Design review of a minibinder against a Lokiarchaeota GP-PDE domain protein

The target was a GP-PDE domain-containing protein from a Candidatus Lokiarchaeota archaeon.

Target sequence: MKINNNILVIGHTGASSIAPENSLKSFQKAIELNVDFIEFDLRLSKDGEIVIVHDENTLDTTGHNGLVNEMTLRELKQLDNGGEKIPTLTELIKIAKGKIKLQPEIKVPGVTQDLVNILRKNVLIESSIVSCFEIVELLKIKEIEPTLSWGI

Starting binder sequence: QFYQHLLKKNGLEIKLMQEEPIDEEDPEVKKMIKIMEKISDLSKDALKDPEKKKEFKENVKILNKLIKENDYIVQIEIKDAEILKILKQ

This is the structural model for those sequences.
């Protein structure tokens, strides 16, 4: 329980009013604004890379009609999100580690083990809150890493 | 484990949270929820109207005091960078 300031400010997909949502630029802007957490969405590419994008189809974000899970990382990286590229989780962690707390949202099955492994490797378990609409995925987190905080 | 009351309005997502079940009939909880609603309503005009910005900031301070006194946490999630700046001032 936080006694000094009980209001936590979360940058939804970063500071997405001034940079493309779920972009490295958006996350950097949120970090500069000193928000308490950045929230972002996790999906899998066709070749199993964890990418940061909200929708299952890239259309609304990039103008390209394609399913994220049917495109390789290389194909996703060709798409334009307002001058930015779709990031990987690894790319986000590189700029966020040691600077801001993380609130990843799992959008698809198959992310949980790799997410926990990446958070462990970067010493981010204690500073992260993971969410998912599917309770089954949250139960997998509890089984794999009982100390990782989670929300719905 | 956290119990929550979610308000999703005007581009803000505000969660009132604690580790015990939330009694929405509790007068203090009702007061906190009403302030959350007022914060959300004020956010629409806080960037355009200095009086609304002042009211927005005042109600955030009131909410913070009430949630501290009652052992609650509030998460405010938003995309708008200018509102984020106000919340972090």
């Amino acid at each position: 329980m936080k006694i000094n300031n009980n209001i936590l400010v979360i940058g939804h997909t970063g500071a997405s009013s001034i940079a493309p949502e779920n972009s490295l630029k958006s996350f950097q802007k949120a970090i500069e604004l000193n928000v308490d957490f950045i929230e972002f969405d996790l999906r899998l590419s066709k070749d199993g890379e964890i990418v940061i994008v909200h929708d299952e189809n890239t259309l609304d974000t990039t103008g390209h009609n394609g399913l994220v899970n049917e495109m390789t990382l290389r194909e996703l990286k060709q798409l334009d999100n307002g001058g930015e590229k779709i990031p990987t989780l690894t790319e986000l962690i590189k700029i966020a580690k040691g600077k801001i707390k993380l609130q990843p949202e799992i959008k698809v099955p198959g992310v949980t083990q790799d997410l926990v492994n990446i958070l462990r490797k970067n010493v981010l378990i204690e500073s992260s809150i993971v969410s998912c609409f599917e309770i089954v995925e949250l139960l997998k987190i509890k089984e794999i890493e009982p100390t990782l905080s989670w929300g719905i | 484990q956290f119990y929550q009351h979610l308000l999703k309005k005007n581009g803000l997502e505000i969660k009132l949270m604690q580790e015990e079940p939330i009694d929405e009939e509790d007068p203090e909880v009702k007061k906190m929820i009403k302030i959350m609603e007022k914060i959300s309503d004020l956010s629409k005009d806080a960037l355009k109207d200095p009086e609304k910005k002042k009211e927005f900031k005042e109600n955030v301070k009131i909410l913070n005091k009430l949630i501290k006194e009652n052992d609650y946490i509030v998460q405010i999630e938003i995309k708008d960078a200018e509102i984020l700046k106000i919340l972090k001032q």

Every structure and binding outcome here came from a prediction of the interface, not from measurement.

The first variant carried K85L in the binder's third helix, where the lysine lay against target L33. The K85L form was predicted to grip the target far less tightly than the starting design, which remained the incumbent. No reliable bound arrangement emerged. Leucine would seem a natural partner for another leucine, and the contacts did not explain the loss.

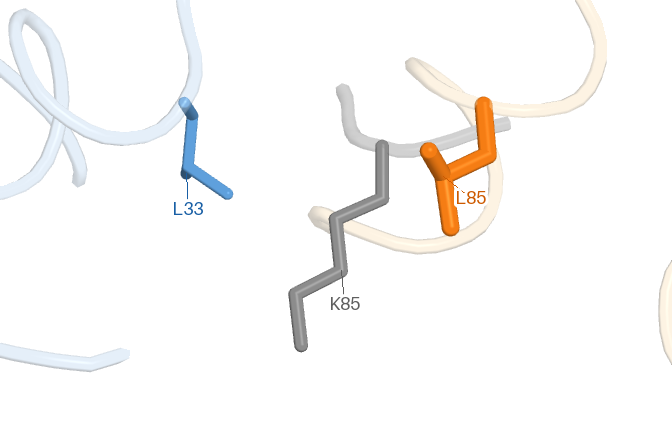
K85L beside target L33, with the old side chain in gray, the new one in orange and the target in blue. Here and below, any dashes link polar atoms that lie close in one sampled model; a bond that most other predictions lack is treated as absent in the text.

The second variant combined V60P, D71F, I78E and A81I. Binder V60 grazed target I7, D71 had no stable partner, and I78 paired its backbone with target I10 and H12. Binder A81 touched target I18 and hydrogen-bonded through its backbone to S17. Predicted affinity fell sharply, and the binder could not be placed with confidence. A proline within the second helix or a new charge on the pairing strand could have disturbed the fold, but neither was tested alone.

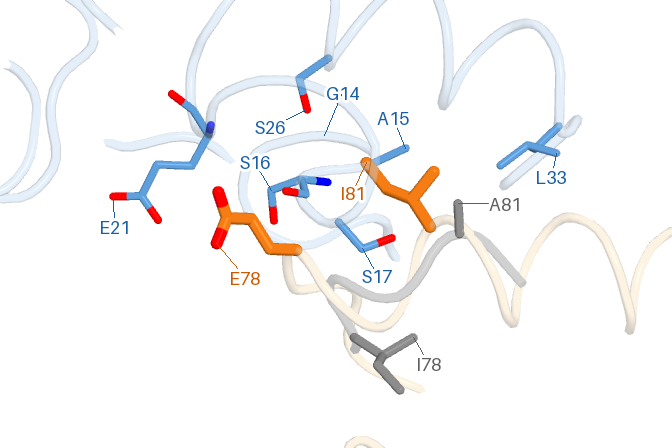
I78E and A81I, laid onto the earlier design's pose, near target S16, S17, E21 and L33.

Next came Y72H, Q75I, E77L and D80H. The backbone of binder Y72 bonded to target N6, Q75 rested on target L8 and I10, and D80 brushed target S17. Binder E77 lay against target I10, H12 and E39, with a hydrogen bond to H12. The set was expected to weaken binding greatly. It gave no dependable complex to inspect. Making two polar strand residues hydrophobic may have changed how the strand sat, though the loop substitutions could also have been responsible.

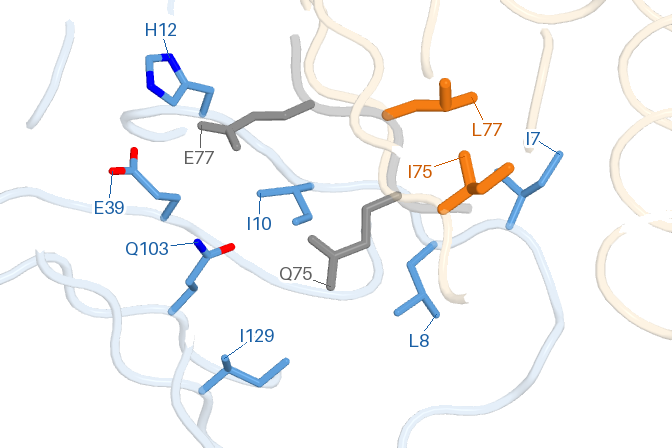
E77L and Q75I with target L8, I10, H12, E39 and Q103.

L87I altered a residue of the binder's third helix that rested on target V9. The modelled complex bound less tightly than the incumbent. Isoleucine still reached V9, but binder K79 lost its packing on target S16 and its salt bridge to E21, and binder E77 lost contact with target E39. Isoleucine branches closer to the backbone than leucine and suits a helix less well, so it may have shifted the helix and the loop before it.

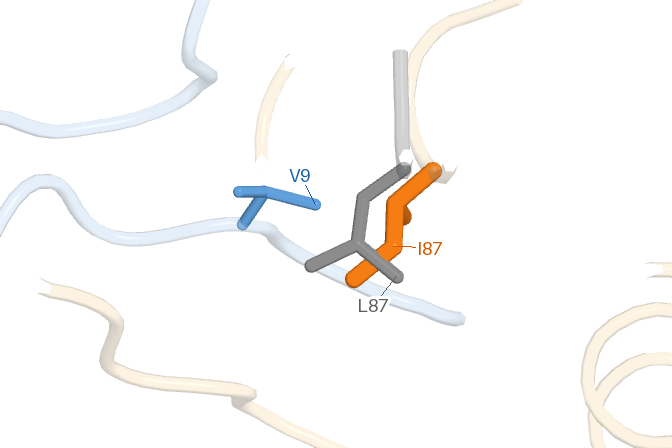
L87I beside target V9.

Another variant joined K68E, I73F, D80H and K88F. Binder K68 bonded to the backbone of target N4 and touched N5 and N6, while binder I73 lay on target L8 and D80 skimmed target S17. Binder K88 packed against target V9, N34 and V35 and formed a salt bridge with D36. The prediction for this set was much weaker affinity. H80 settled against target S17, but E68 and F73 only grazed target N6, and F88 kept just V9. Losing the lysines' polar contacts at both ends of the interface was a plausible cause, although no single substitution could be blamed.

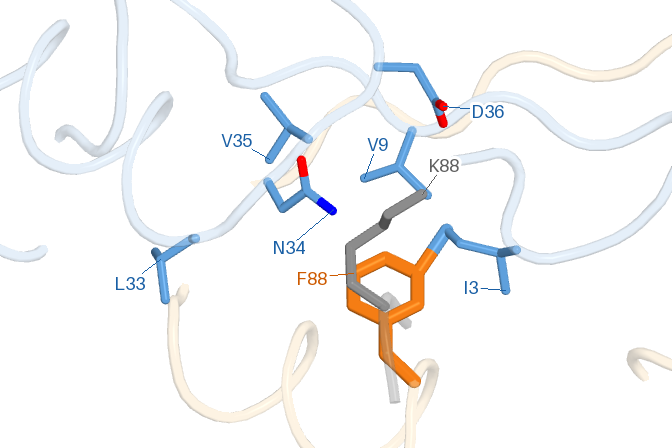
K88F with target V9, N34, V35 and D36.

I67Q, V74W, D80L and K88Y were tried together. Binder I67 had covered target N6 and I7, and V74 had paired with the backbone of target N6 and L8. D80 lay at the edge of target S17, and K88 held the salt bridge to target D36. This form was predicted to hold the target far more loosely, and no credible docking was found. A bulky tryptophan in the paired strand, poorer cover for I7 and removal of the lysine's charge were all possible reasons.

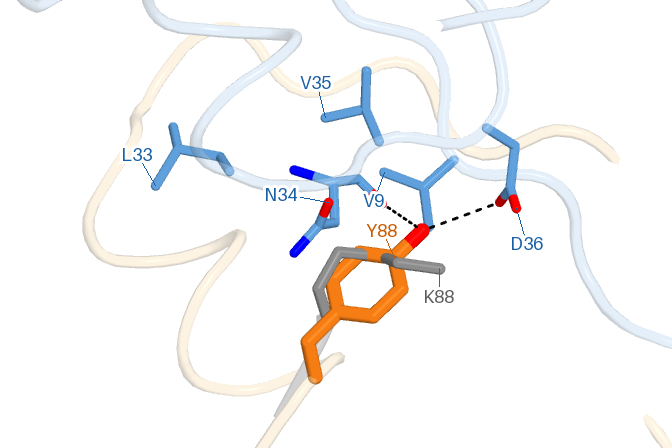
K88Y with target V9, L33, N34, V35 and D36.

The seventh variant carried I76V, A81D, L84P and K88R. Binder I76 touched target I7 and paired with the backbone of L8 and I10, while A81 met target S17 and I18. Binder L84 sat among target G11, A15, L33 and V35, and K88 reached target V9 and N34 through D36. Predicted affinity dropped steeply, and the binding geometry was left uncertain. Proline was a natural suspect, since it would disrupt the third helix and remove a well-packed leucine, but its effect was not isolated.

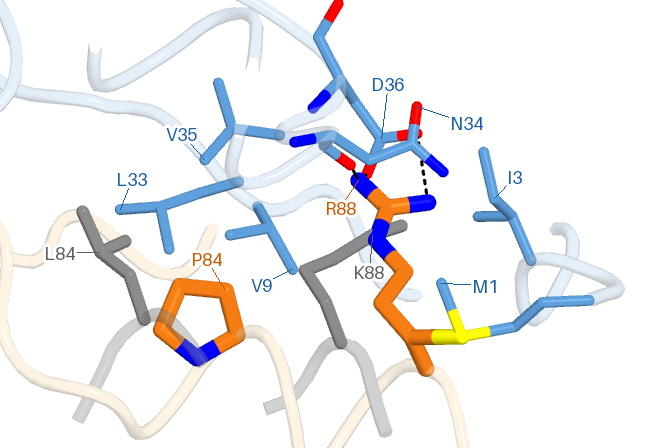
K88R and L84P near target V9, L33, V35 and D36.

E77Q changed the binder glutamate that lay on target I10, bonded to H12 and sat close to the like charge of E39. The substitution was expected to improve binding, and the variant became the incumbent. Glutamine kept the same packing partners and hydrogen-bonded to target Q103 in place of H12. Elsewhere, binder K61 gained contact with target I3, and binder V74 with target I7. The likely benefit was relief of the repulsion from E39 by a polar side chain of nearly the same shape.

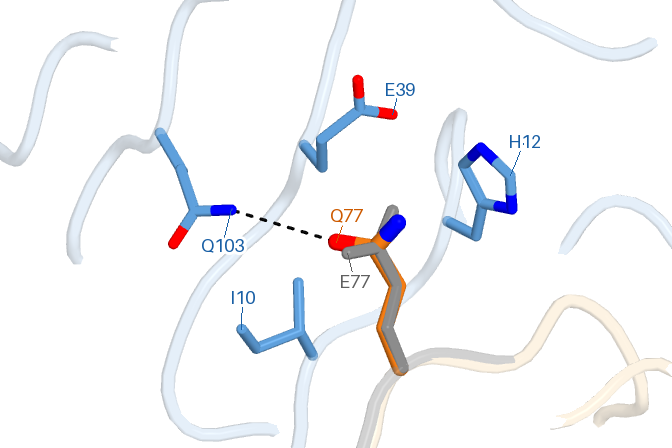
E77Q among target I10, H12, E39 and Q103.

On the E77Q background, I73L, V74T, Q75V and L84W were introduced. Binder I73 touched target L8, V74 touched target I7 and paired with L8, and Q75 lay on target L8 and I10 while bonding to Q103. Binder L84 occupied the patch formed by target G11, A15, L33 and V35. The complex was computed to be far weaker than the incumbent's, with no trustworthy placement of the binder. Tryptophan may have been too large for that patch, though the three strand substitutions clouded the reading.

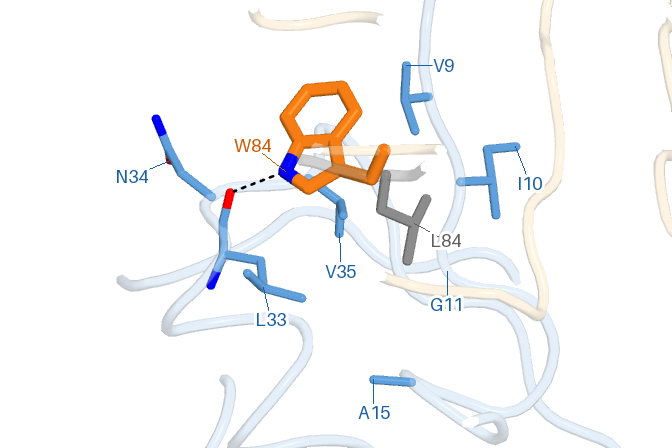
L84W with target G11, A15, L33 and V35.

I78M and K79Y altered the end of the binder's third strand and the following loop. I78 paired with the backbone of target I10 and H12. K79 touched target H12 and S16, made backbone bonds with S16 and S17, and formed a salt bridge with E21. For this pair, the prediction was weaker affinity. The main-chain pairing survived at both positions, but tyrosine lay against target S17 and gave up the lysine's packing and salt bridge. That suggested the charge pair with E21 mattered, without ruling out a cost from methionine.

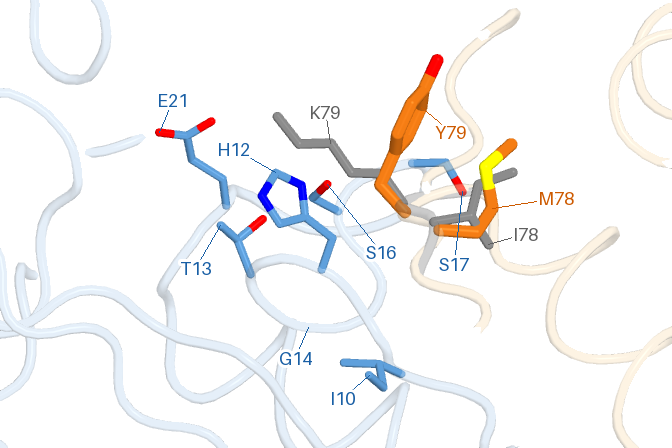
K79Y and I78M with target I10, H12, S16, S17 and E21.

The next variant combined Y72T, Q77Y, A81V and K88Q. Binder Y72 by then only brushed target N6, and Q77 lay on target I10, H12 and E39 while bonding to Q103. A81 met target S17 and I18, and K88 met target V9, N34, V35 and D36. This form was predicted to grip less tightly. T72 had no lasting contact, Y77 added packing on target Q103, and V81 added target L33. Q88 traded the lysine's contacts for a hydrogen bond to the backbone of target L33, while binder K79 lost target S16 and binder L84 lost target G11. The added packing apparently did not make up for these losses, which included the D36 salt bridge.

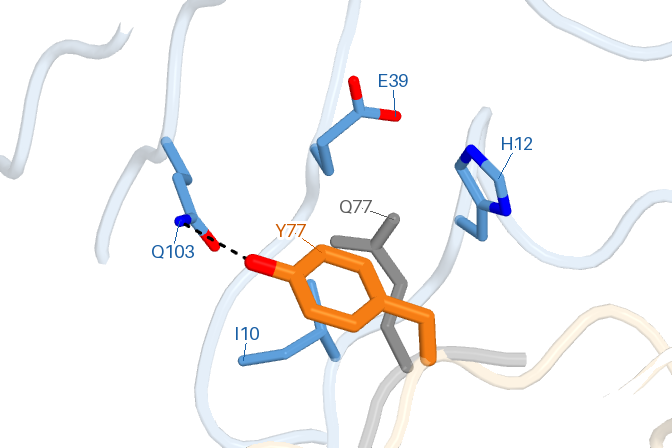
Q77Y among target I10, H12, E39 and Q103.

Q75M and I78L both fell in the binder's third strand. Q75 had rested on target L8 and I10 and bonded to Q103, and I78 had paired with target I10 and H12. Together they were expected to improve binding, and both joined E77Q in the incumbent. Methionine gave up the hydrogen bond but extended the packing to target F37, leucine kept the backbone pairing, and binder K61 lost target I3. A flexible nonpolar chain plausibly suited the hydrophobic surface of L8, I10 and F37, although I78L may have shared in the gain.

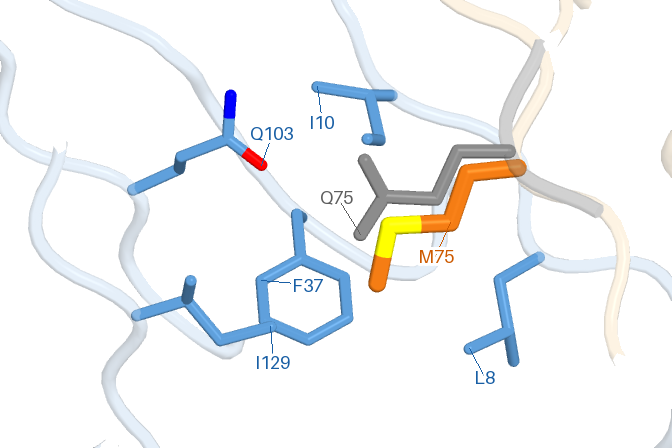
Q75M with target L8, I10, F37, Q103 and I129.

I62E, Q77K, D80E and L84M followed. Binder I62 had no regular target contact, Q77 met target I10, H12, E39 and Q103, D80 grazed target S17, and L84 sat on target G11, A15, L33 and V35. The modelled complex bound more tightly than the incumbent, and all four substitutions were carried forward. E62 and E80 remained peripheral, and M84 kept the leucine's partners. K77 kept its packing but lost the bond to target Q103, and binder I73 came off target L8. A positive charge near target E39 may have helped, though no salt bridge appeared, and methionine may have fitted its patch more easily. The contacts did not settle the matter.

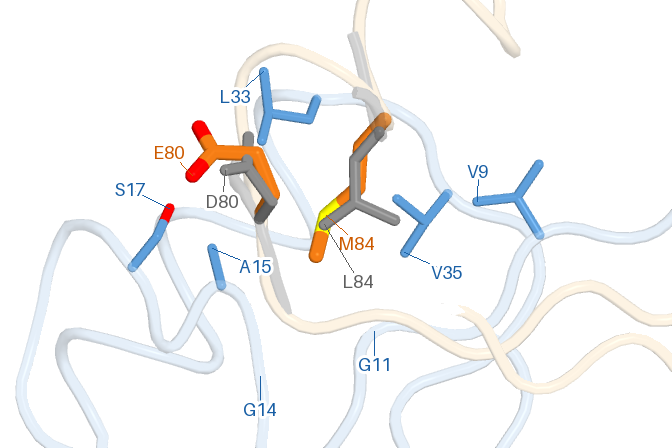
L84M and D80E with target G11, A15, S17, L33 and V35.

K68Q and V74S were then tried. In this incumbent, binder K68 only skimmed target N6, while V74 touched target I7 and paired with the backbone of L8. The prediction left affinity about as it was, and the incumbent was kept. Q68 packed against target N6 and hydrogen-bonded to it, S74 preserved the valine's contacts, and binder K57 reached target I3. Position 74 seemed to work largely through its backbone, though opposing effects of the two substitutions could have cancelled.

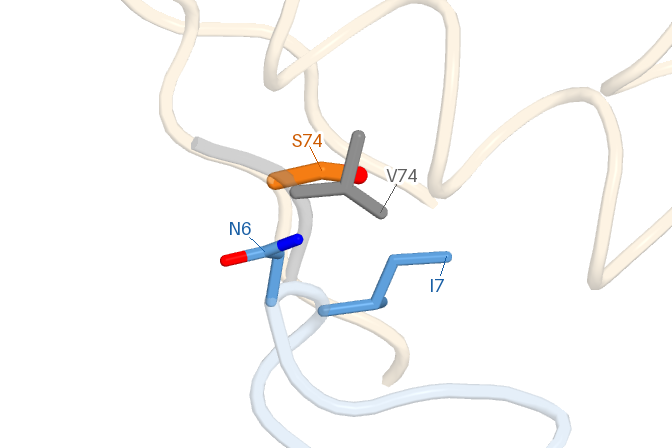
V74S beside target N6 and I7.

Another variant paired N64D with K77F. Binder N64, in the second helix, lay against target I7, and K77 lay across target I10, H12 and E39. Predicted affinity went down. D64 still touched I7, and F77 kept the lysine's partners and added target Q103. Binder Q1 and I73 also picked up target W150 and L8, respectively. Wider contact therefore did not bring a better result, perhaps because a nonpolar ring now sat beside charged E39 and an acid beside nonpolar I7.

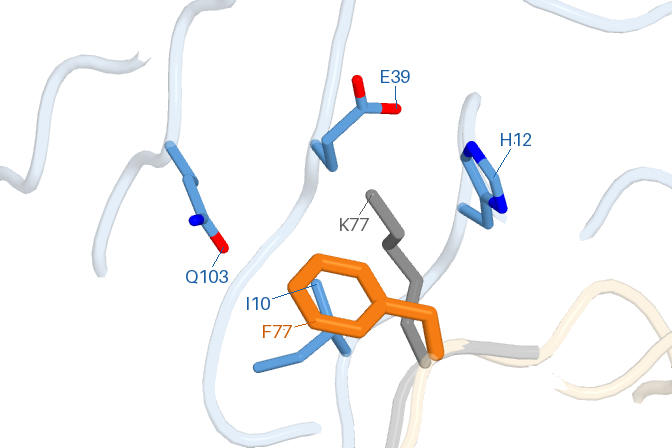
K77F among target I10, H12, E39 and Q103.

I76Y replaced a binder strand residue that touched target I7 and paired with the backbone of L8 and I10. The I76Y form was predicted to grip about as tightly as the incumbent and was not adopted. Tyrosine kept the same contacts. Binder L63 lost target I7 while K68 gained it, and binder F2 reached target I3. The surroundings apparently adjusted to the ring with little net effect.

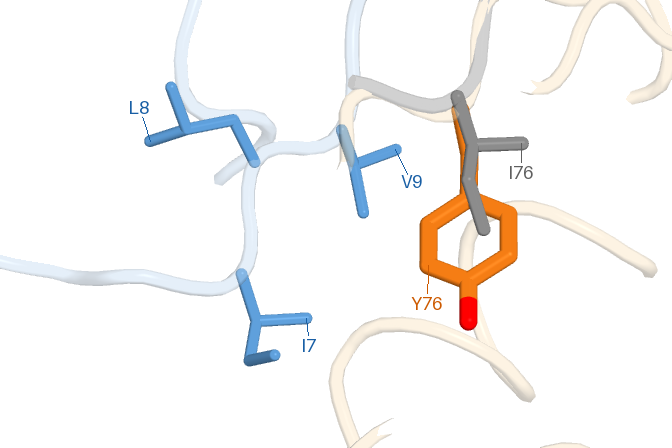
I76Y with target I7, L8 and V9.

The best design overall was the thirteenth variant, which differed from the start by I62E, Q75M, E77K, I78L, D80E and L84M. It had a confidently modelled interface and was predicted to bind far better than the starting design.

Final binder sequence: QFYQHLLKKNGLEIKLMQEEPIDEEDPEVKKMIKIMEKISDLSKDALKDPEKKKEFKENVKELNKLIKENDYIVMIKLKEAEIMKILKQ

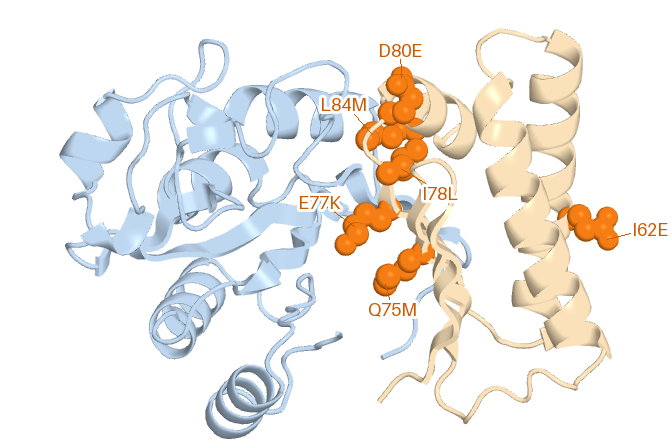
The whole final complex, with the target in pale blue, the binder in pale orange and the side chains that differ from the start as orange spheres.

The predictions favored a binder whose third strand paired, through the backbone at positions 74, 76 and 78, with target L8, I10 and H12, while binder L63, N64 and I67 covered target I7. The pairing positions allowed some variety, including serine at 74, tyrosine at 76 and leucine at 78. The clearest preference was at binder position 77, where glutamine outperformed glutamate beside target E39. Lysine there belonged to the best design, whereas leucine and aromatic residues appeared only in combinations predicted to be weaker. At position 75, methionine facing target L8 and I10 was favored in company with leucine at 78.

Beyond the strand, the predictions favored keeping binder K79 and K88 for their salt bridges to target E21 and D36, alanine at 81, and leucine or methionine at 84 against target G11, A15, L33 and V35, although these positions were only ever changed in combination. Single substitutions supported keeping binder K85 against target L33 and binder L87 against target V9. With less certainty, the predictions argued against proline in the binder's helices, tryptophan at 74 or 84, an acid at 78, and extra packing gained at the expense of a charge pair.